The target was a bacterial GIY-YIG nuclease family protein.

Target sequence: MPLPYCVYVLNSLKDHKHYIGFTMNLENRIVDHNEGKTTSTAPRRPLELIYCEFHKSKEDAMRRERYFKTTAGKKVLKLMLREALIKYKD

Starting minibinder sequence: GIEKKLKKLEKQLKKVKKSDEKSADYIASFLMDFFNESEKVGDLKKAKKLKKIAKKFEKLMKKIFGDDIEADFDFDPDTLEISWDIDFN

A model of the two together, with the target as the first chain:
Amino acid sequence: MPLPYCVYVLNSLKDHKHYIGFTMNLENRIVDHNEGKTTSTAPRRPLELIYCEFHKSKEDAMRRERYFKTTAGKKVLKLMLREALIKYKD
Amino acid sequence: GIEKKLKKLEKQLKKVKKSDEKSADYIASFLMDFFNESEKVGDLKKAKKLKKIAKKFEKLMKKIFGDDIEADFDFDPDTLEISWDIDFN
């Protein structure tokens, strides 16, 4: 895997709030979330992947994941994902 | 080892009493240490030990922060893959 470190964003179809995480195996992690194996997201299912980015450096990925959880980072995500989020504003 | 660093994390987090910035820094430091240790793992016995430590980390987060934190930390001992979702409410 040339870029093994993934920072990803889920949207809950139940509460329409985001969840930001880190994984080295995105496909398996998304399955785990929707199968209820992740305690924090199990009651918020179903969850949809709306964004991910892959990094070569674990340090860059960890820094990015922390950034997206700040107030400034959350604003950036909202702007970046503006079109994807439109379909959930009903 | 990483067990001692988890005990160090517990002491650090109890000392700062719910400061999100300092707590997040200590947690990030532990996550990096865990990551570095996982890269050195050479057998399944050590990998399974790391998985147990990852579960102890989750329990520690709930012990110290209760419902103020959402903490899921997973380590696959067969693939050595790490995943986490750690967020303060």
């Amino acid at each position: 895997m040339p870029l093994p470190y993934c920072v990803y964003v889920l949207n809950s179809l139940k509460d329409h709030k985001h969840y930001i995480g880190f994984t080295m195996n995105l496909e398996n992690r998304i399955v785990d979330h929707n199968e209820g194996k992740t305690t924090s997201t199990a009651p918020r299912r179903p969850l949809e992947l709306i964004y991910c980015e892959f990094h070569k450096s674990k340090e860059d990925a960890m820094r990015r994941e922390r950034y997206f959880k700040t107030t400034a980072g959350k604003k950036v995500l909202k702007l970046m994902l503006r079109e994807a989020l439109i379909k959930y504003k009903d | 080892g990483i067990e001692k660093k988890l005990k160090k994390l517990e002491k650090q987090l109890k000392k700062v009493k719910k400061s999100d910035e300092k707590s997040a820094d200590y947690i990030a430091s532990f996550l990096m240490d865990f990551f570095n240790e996982s890269e050195k793992v050479g057998d399944l016995k050590k990998a399974k030990k790391l998985k147990k430590i990852a579960k102890k980390f989750e329990k520690l987060m709930k012990k110290i922060f209760g419902d103020d934190i959402e903490a899921d930390f997973d380590f696959d001992p067969d693939t050595l893959e790490i995943s986490w979702d750690i967020d303060f409410n």

All structures, and every call on whether a substitution strengthened, weakened or maintained binding, were computed rather than measured.

## Mutant 1: N36Q

In the N36Q mutant, the binder's predicted hold on the target was far weaker. N36, on the binder's second helix, had hydrogen-bonded to target K58. Glutamine carries the same amide one methylene farther out, yet the complex could no longer be modelled reliably, which suggests that reach mattered as well as chemistry. The starting design remained the reference.

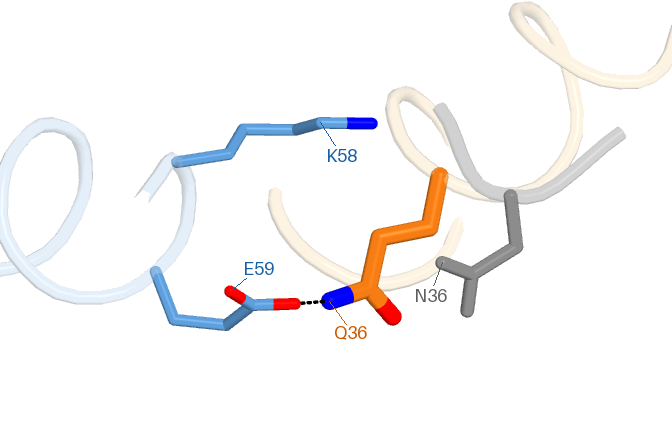
N36Q beside target K58 and E59, with the old side chain in gray, the new one in orange and target residues in blue. These views use one predicted model apiece and draw its polar contacts as dashes; only those that persist from model to model count as bonds in the text.

## Mutant 2: D72S

Next came D72S, and the predicted call was sharply reduced binding. From the binder's first strand, D72 had rested against target T38 and hydrogen-bonded to the backbone of T39 and S40 and to the S40 side chain. The mutant had no dependable placement on the target. Serine is shorter and uncharged, and probably could not replace a carboxylate in that network.

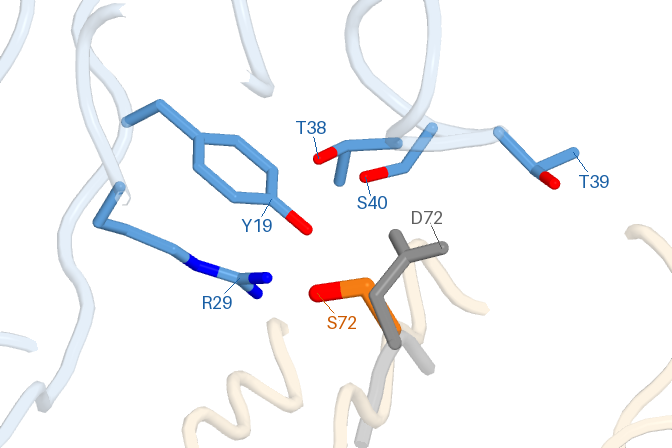
D72S superimposed on the reference pose, with target Y19, R29, T38, T39 and S40.

## Mutant 3: M32V

M32V was strongly unfavorable for predicted binding. M32, on the binder's second helix, had lain across the target helix bearing K58, E59 and M62, and with valine the binding mode became uncertain. A short, beta-branched side chain may have failed to span the gap between the helices, and valine is also a poorer helix former.

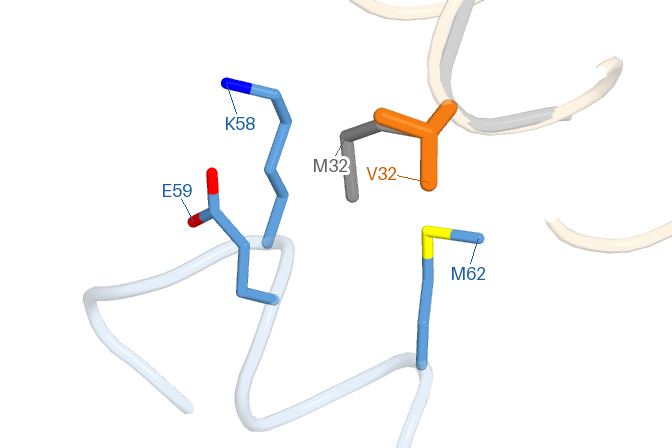
M32V overlaid on the reference pose, next to target K58, E59 and M62.

## Mutant 4: I82L

With I82L, the binder's modelled grip was stronger. I82, on the binder's second strand, had touched target F22 and M24 and made a backbone-to-backbone hydrogen bond with M24. Leucine kept the hydrogen bond but lost the packing, so the contacts did not explain the gain. This mutant became the reference.

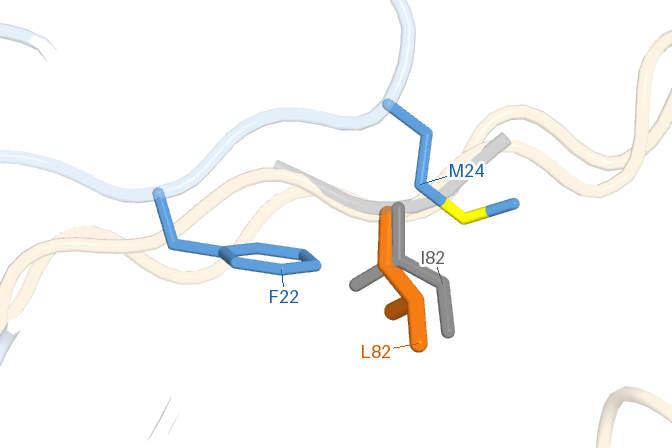
I82L alongside target F22 and M24.

## Mutant 5: F35M

For F35M, the prediction was essentially no change in binding. F35, on the binder's second helix, had sat against target Y5, F22, M24 and K58. Methionine kept most of that company, trading M24 for M62. A flexible hydrophobic side chain seemed an adequate stand-in for the ring, but the reference kept F35.

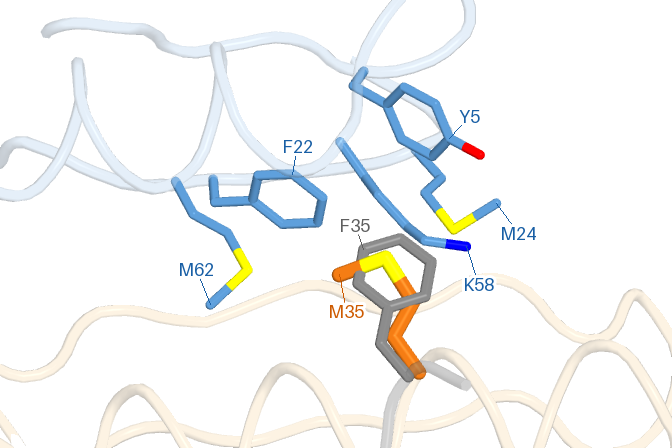
F35M among target Y5, F22, M24, K58 and M62.

## Mutant 6: E70H

E70H was predicted to be unfavorable for binding. At this position on the binder's first strand, both glutamate and histidine leaned on target S40, so no lost contact accounted for the drop. One possibility is that a negative charge better suited a surface with target R44 nearby.

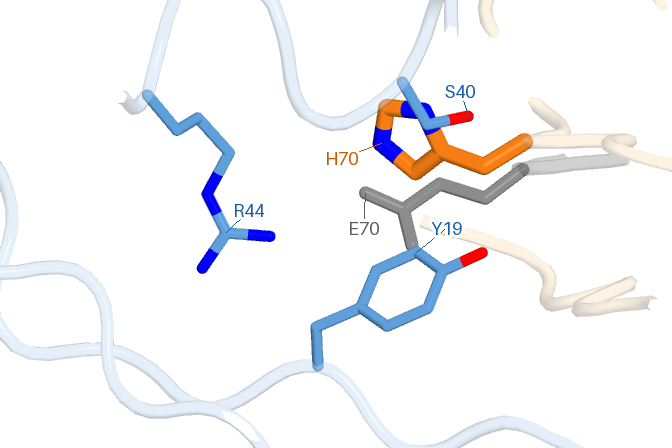
E70H near target Y19, S40 and R44.

## Mutant 7: M32E+D85R

In the M32E+D85R mutant, the computed hold was far weaker, and no trustworthy complex emerged. Binder M32 had packed against target K58, E59 and M62, where glutamate would put an acid beside an acid. On the second strand, binder D85 had touched target Y19 and formed a salt bridge with K69, while sitting close to the like-charged E65. Arginine would reverse both electrostatic relationships. Either substitution could have done the damage.

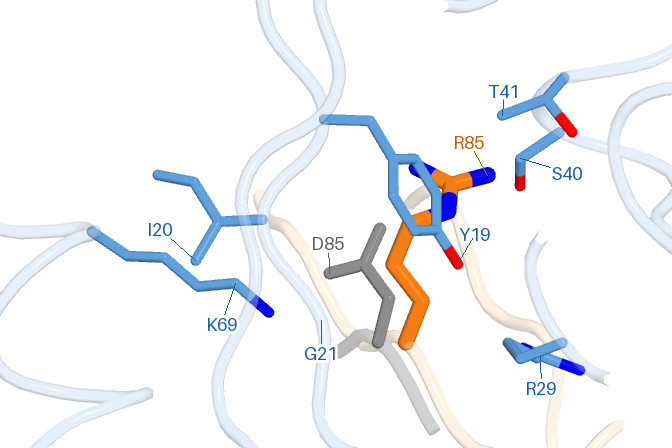
D85R placed on the reference pose, with target Y19, I20, G21, R29, S40, T41 and K69.

## Mutant 8: L80I+W84V

L80I+W84V drew a prediction of greatly reduced binding, without a reliable docked arrangement. Both positions lay on the binder's second strand. L80 had only grazed target M24, whereas W84 had paired with the backbone of target F22 and pressed against F22 and M62. Losing the broad indole surface was a plausible cause, though neither substitution was tested alone.

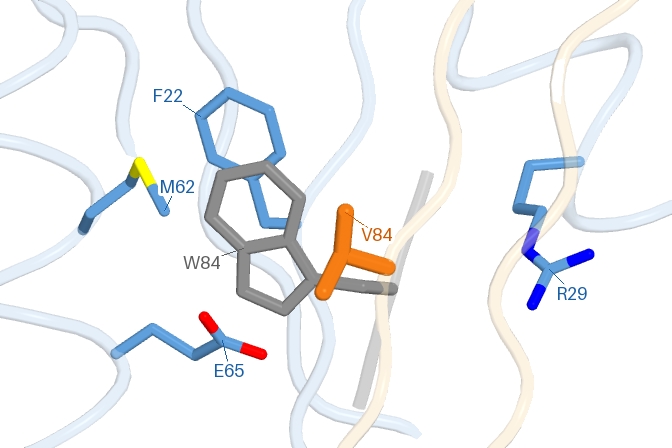
W84V with target F22, R29, M62 and E65.

## Mutant 9: A28S+D72W

A28S+D72W was highly unfavorable for modelled binding. On the binder's second helix, S28 hydrogen-bonded to target R66, which alanine had simply rested against. Binder W72 lay against target R29 and T38 but lacked the hydrogen bonds that D72 made to target Y19 and S40 in the reference. Target R29 also lost its salt bridge with binder D74 and its contact with binder S83. The bulky ring may have disrupted this polar patch, but a contribution from A28S could not be excluded.

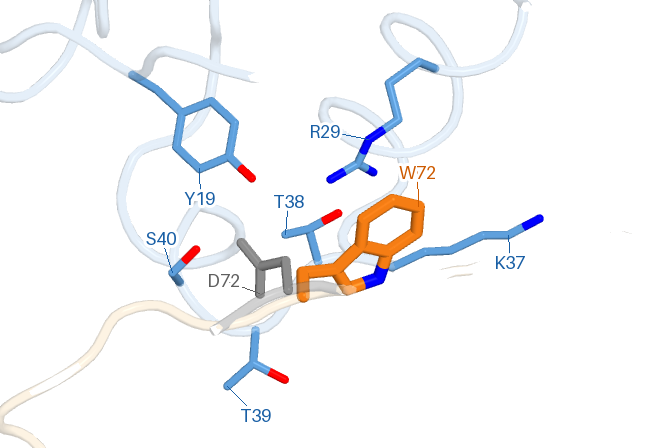
D72W beside target Y19, R29, K37, T38, T39 and S40.

## Mutant 10: F35Q

With F35Q, the binder was expected to hold the target much more weakly. Glutamine stayed against target K58 but gave up Y5, F22 and M24. Nearby, binder E39 gained a hydrogen bond to target Y5 and stopped packing against K58. Since methionine had been tolerated here, the likely problem was a polar amide facing a largely hydrophobic patch.

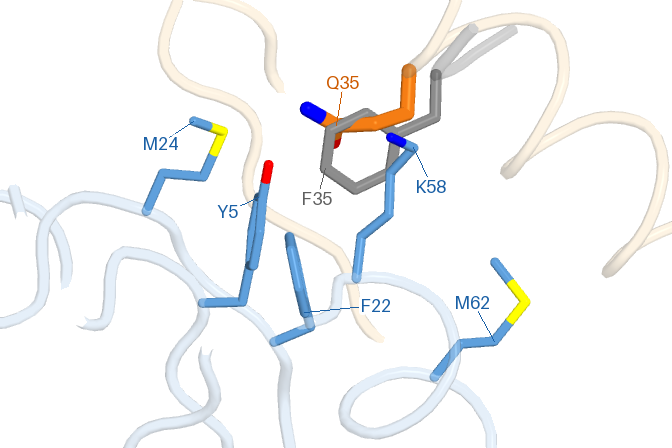
F35Q among target Y5, F22, M24, K58 and M62.

## Mutant 11: D72L

The computed call on D72L was a large loss of binding, with the binder's placement left in doubt. Leucine branches much as aspartate does, but its side chain cannot hydrogen-bond to target Y19 or S40. Together with the serine and tryptophan mutants, this pointed to a need for the carboxylate itself.

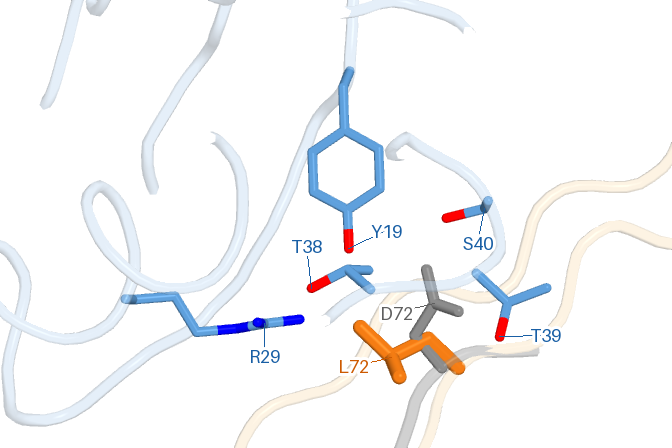
D72L near target Y19, R29, T38, T39 and S40.

## Mutant 12: S83V+N89K

S83V+N89K was very unfavorable for predicted binding and gave no convincing model of the complex. S83, on the binder's second strand, had hydrogen-bonded to target T23 and nestled against T23 and R29. N89, the binder's terminal loop residue, had no lasting contact. Removing the serine hydroxyl was the more obvious suspect, although the pairing left that unproven.

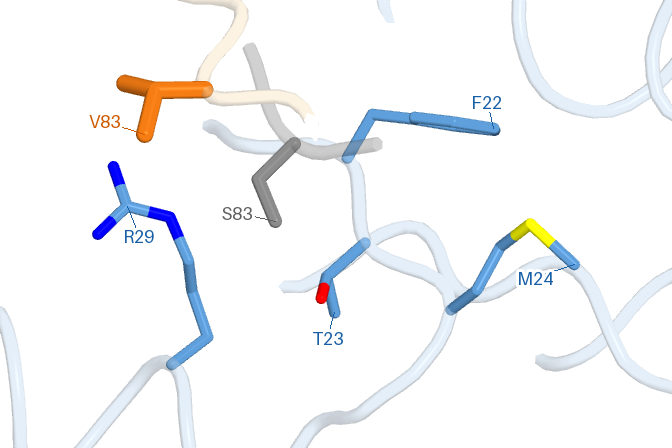
S83V with target F22, T23, M24 and R29.

## Mutant 13: D85E+D87M

In the D85E+D87M mutant, the binder's predicted hold was far stronger. On the second strand, D85 had contacted target Y19 and K69 while lying near the acidic E65. The longer E85 took different partners, forming a salt bridge with target R29, hydrogen-bonding to Y8 and H33, and packing against H33. Binder D87 had touched only target K69, whereas M87 also covered Y19 and I20.

Elsewhere, binder E70 gained salt bridges with target K17 and R44, and binder F35 reached target M62, while binder D72 lost its hydrogen bond to target Y19. A better-placed charge and added hydrophobic contact may both have helped, but their shares could not be separated. This mutant, which retained I82L, became the reference.

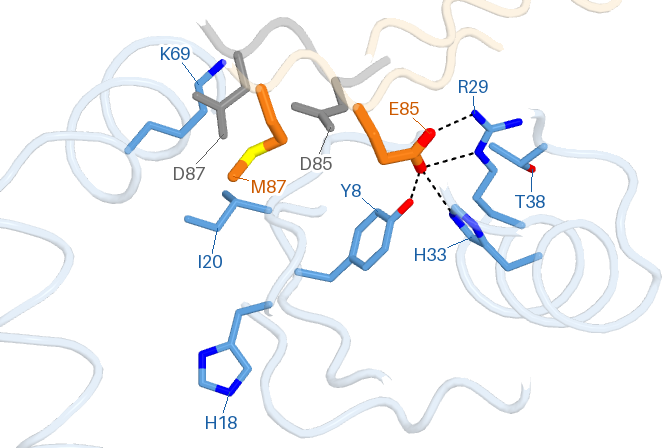
D85E+D87M with target Y8, H18, I20, R29, H33, T38 and K69.

## Mutant 14: A28Y+M32F

For A28Y+M32F, the calculation showed no real effect on binding. Binder Y28 kept alanine's contact with target R66, lay against E65, and hydrogen-bonded to E65 and K69. Binder F32 covered target E59 and M62, as methionine had, and added K58. Binder W84 also picked up packing against target E65. The helix apparently had room for both rings, but the extra contacts brought no net benefit, and neither substitution was carried forward.

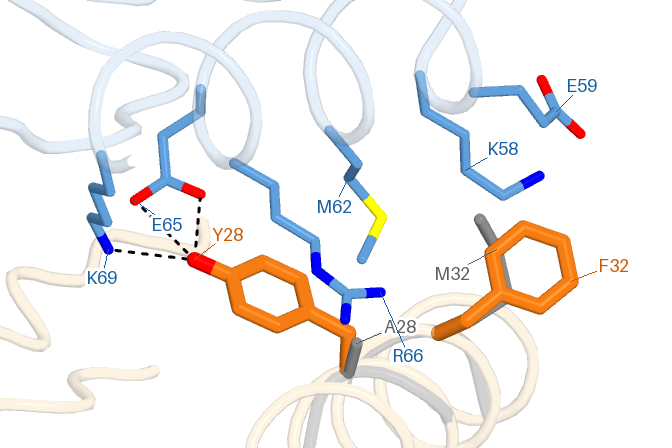
A28Y+M32F facing target K58, E59, M62, E65, R66 and K69.

## Mutant 15: F73M

F73M was neutral for predicted binding. Although this first-strand position adjoined binder D72, neither phenylalanine nor methionine engaged the target consistently. That probably explained why swapping one hydrophobic residue for another mattered so little. The reference kept F73.

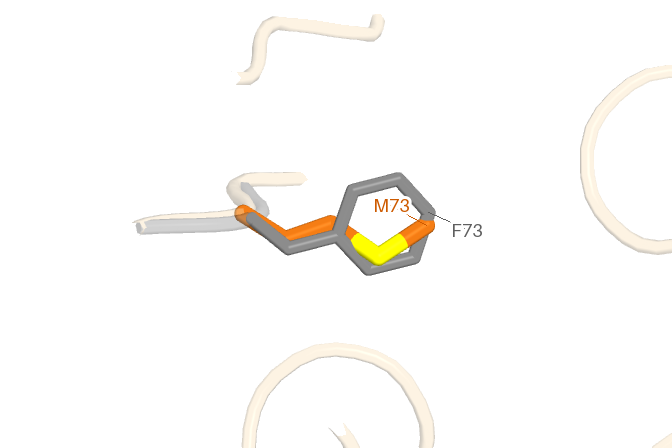
F73M, with no target residue near enough to be drawn.

## Mutant 16: D74W

With D74W, the modelled hold on the target was far weaker. D74, on the binder's first strand, had sat against target R29 and formed a salt bridge with it. Tryptophan merely brushed the arginine, and new packing between binder E85 and target Y8 did not compensate. The position seemed to depend on charge pairing that a large neutral ring could not supply.

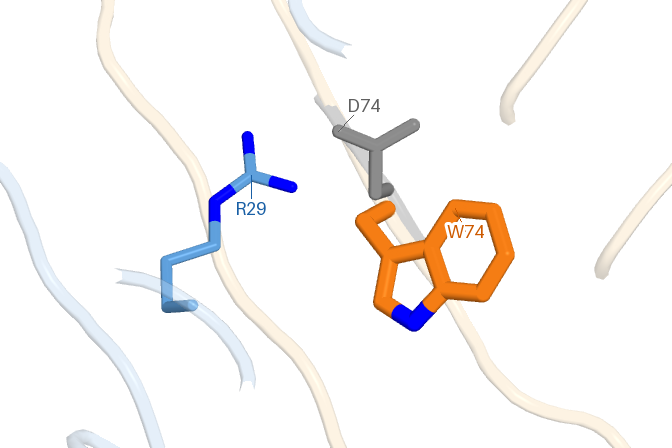
D74W beside target R29.

## Mutant 17: A28Y+M87Q

Next was A28Y+M87Q, and the predicted call was reduced binding. Where alanine had touched only target R66, binder Y28 added M62 and E65 and hydrogen-bonded to E65 and K69. Binder Q87 exchanged methionine's packing against target Y19, I20 and K69 for a hydrogen bond to the I20 backbone.

Other contacts shifted too. Binder D72 regained its hydrogen bond to target Y19, and binder E85 settled against target Y19 and G21. However, binder F35 left target M62, and target K17 lost its links to binder E70 and N89. Y28 had been tolerated alongside F32, so suspicion fell tentatively on M87Q.

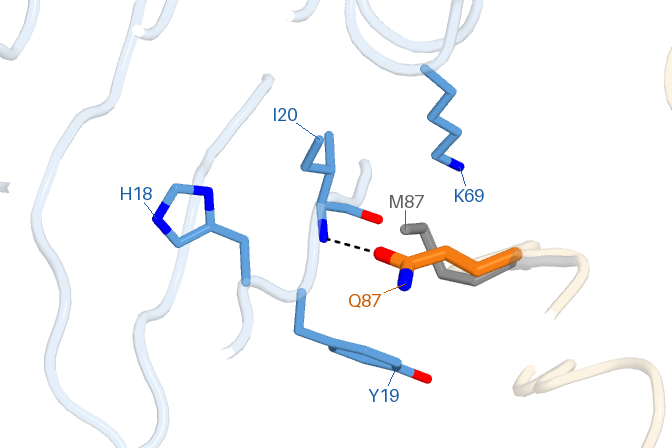
M87Q near target H18, Y19, I20 and K69.

## Mutant 18: E21D+M87Q

E21D+M87Q was unfavorable for computed binding. Position 21, on the binder's second helix, made no persistent target contact with either acid. Binder Q87 again hydrogen-bonded to the backbone of target I20 and this time stayed against Y19, but lost the packing with I20 and K69. Although M87Q was never tested alone, both mutants suggested that a hydrogen bond was poor compensation for methionine's nonpolar contacts.

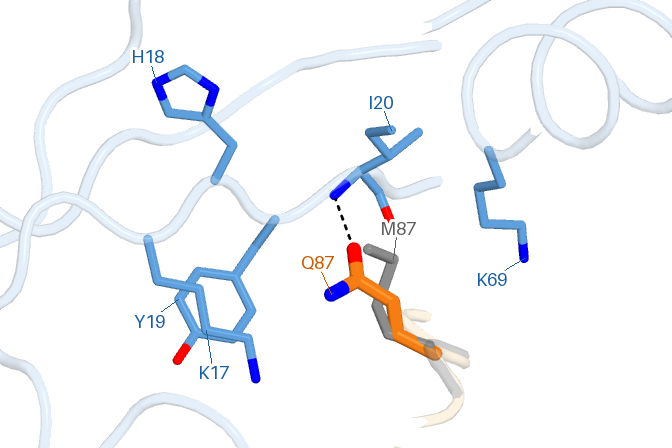
M87Q with target K17, H18, Y19, I20 and K69.

## Mutant 19: F35M

When F35M was made in the reference carrying E85 and M87, the predicted hold was about the same. Phenylalanine had contacted target Y5, F22, M24, K58 and M62, while methionine touched only F22 and K58. Hydrophobic contact with target F22, which glutamine had lost, may have been enough. The reference again kept F35.

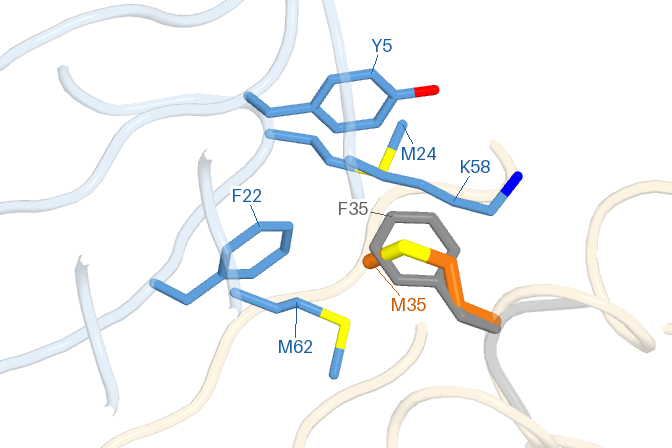
F35M surrounded by target Y5, F22, M24, K58 and M62.

## What the predictions favored

The best design overall was mutant 13, which carried I82L+D85E+D87M. It ranked far above the starting design in predicted binding, and its interface was modelled with confidence.

Final sequence: GIEKKLKKLEKQLKKVKKSDEKSADYIASFLMDFFNESEKVGDLKKAKKLKKIAKKFEKLMKKIFGDDIEADFDFDPDTLELSWEIMFN

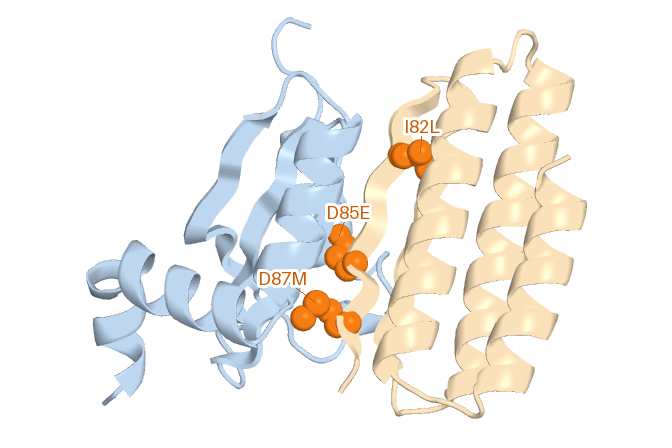
The whole final complex, with the target in pale blue, the binder in pale orange and the side chains changed by I82L+D85E+D87M as orange spheres.

The predictions favored a binder whose second strand paired with the target backbone at F22 and M24, through W84 and L82. Leucine outranked isoleucine at 82 for reasons the contacts left open. Along that strand, the best design offered a small hydroxyl at 83 for target T23, a large aromatic at 84 for target F22 and M62, glutamate at 85 for target Y8, R29 and H33, and methionine at 87 for target Y19, I20 and K69. Support for those four choices came only from paired substitutions.

On the binder's first strand, the predictions favored acids: E70 for target K17 and R44, D72 for the target's T38 to S40 segment, and D74 for target R29. On the second helix, they favored sizeable hydrophobic residues, methionine or phenylalanine, at 32 and 35, and asparagine over glutamine at 36. Binder D25 and E39 added salt bridges to target R66 and K58, respectively, but were never varied.

The changes to avoid, by these predictions, were replacing the first-strand acids, shrinking binder position 32 or 84 to valine, lengthening N36, and putting polar side chains at 32, 35 or 87. Extra contacts alone did not ensure better predicted binding, and the best-ranked design matched reach, charge and polarity to each patch of the target.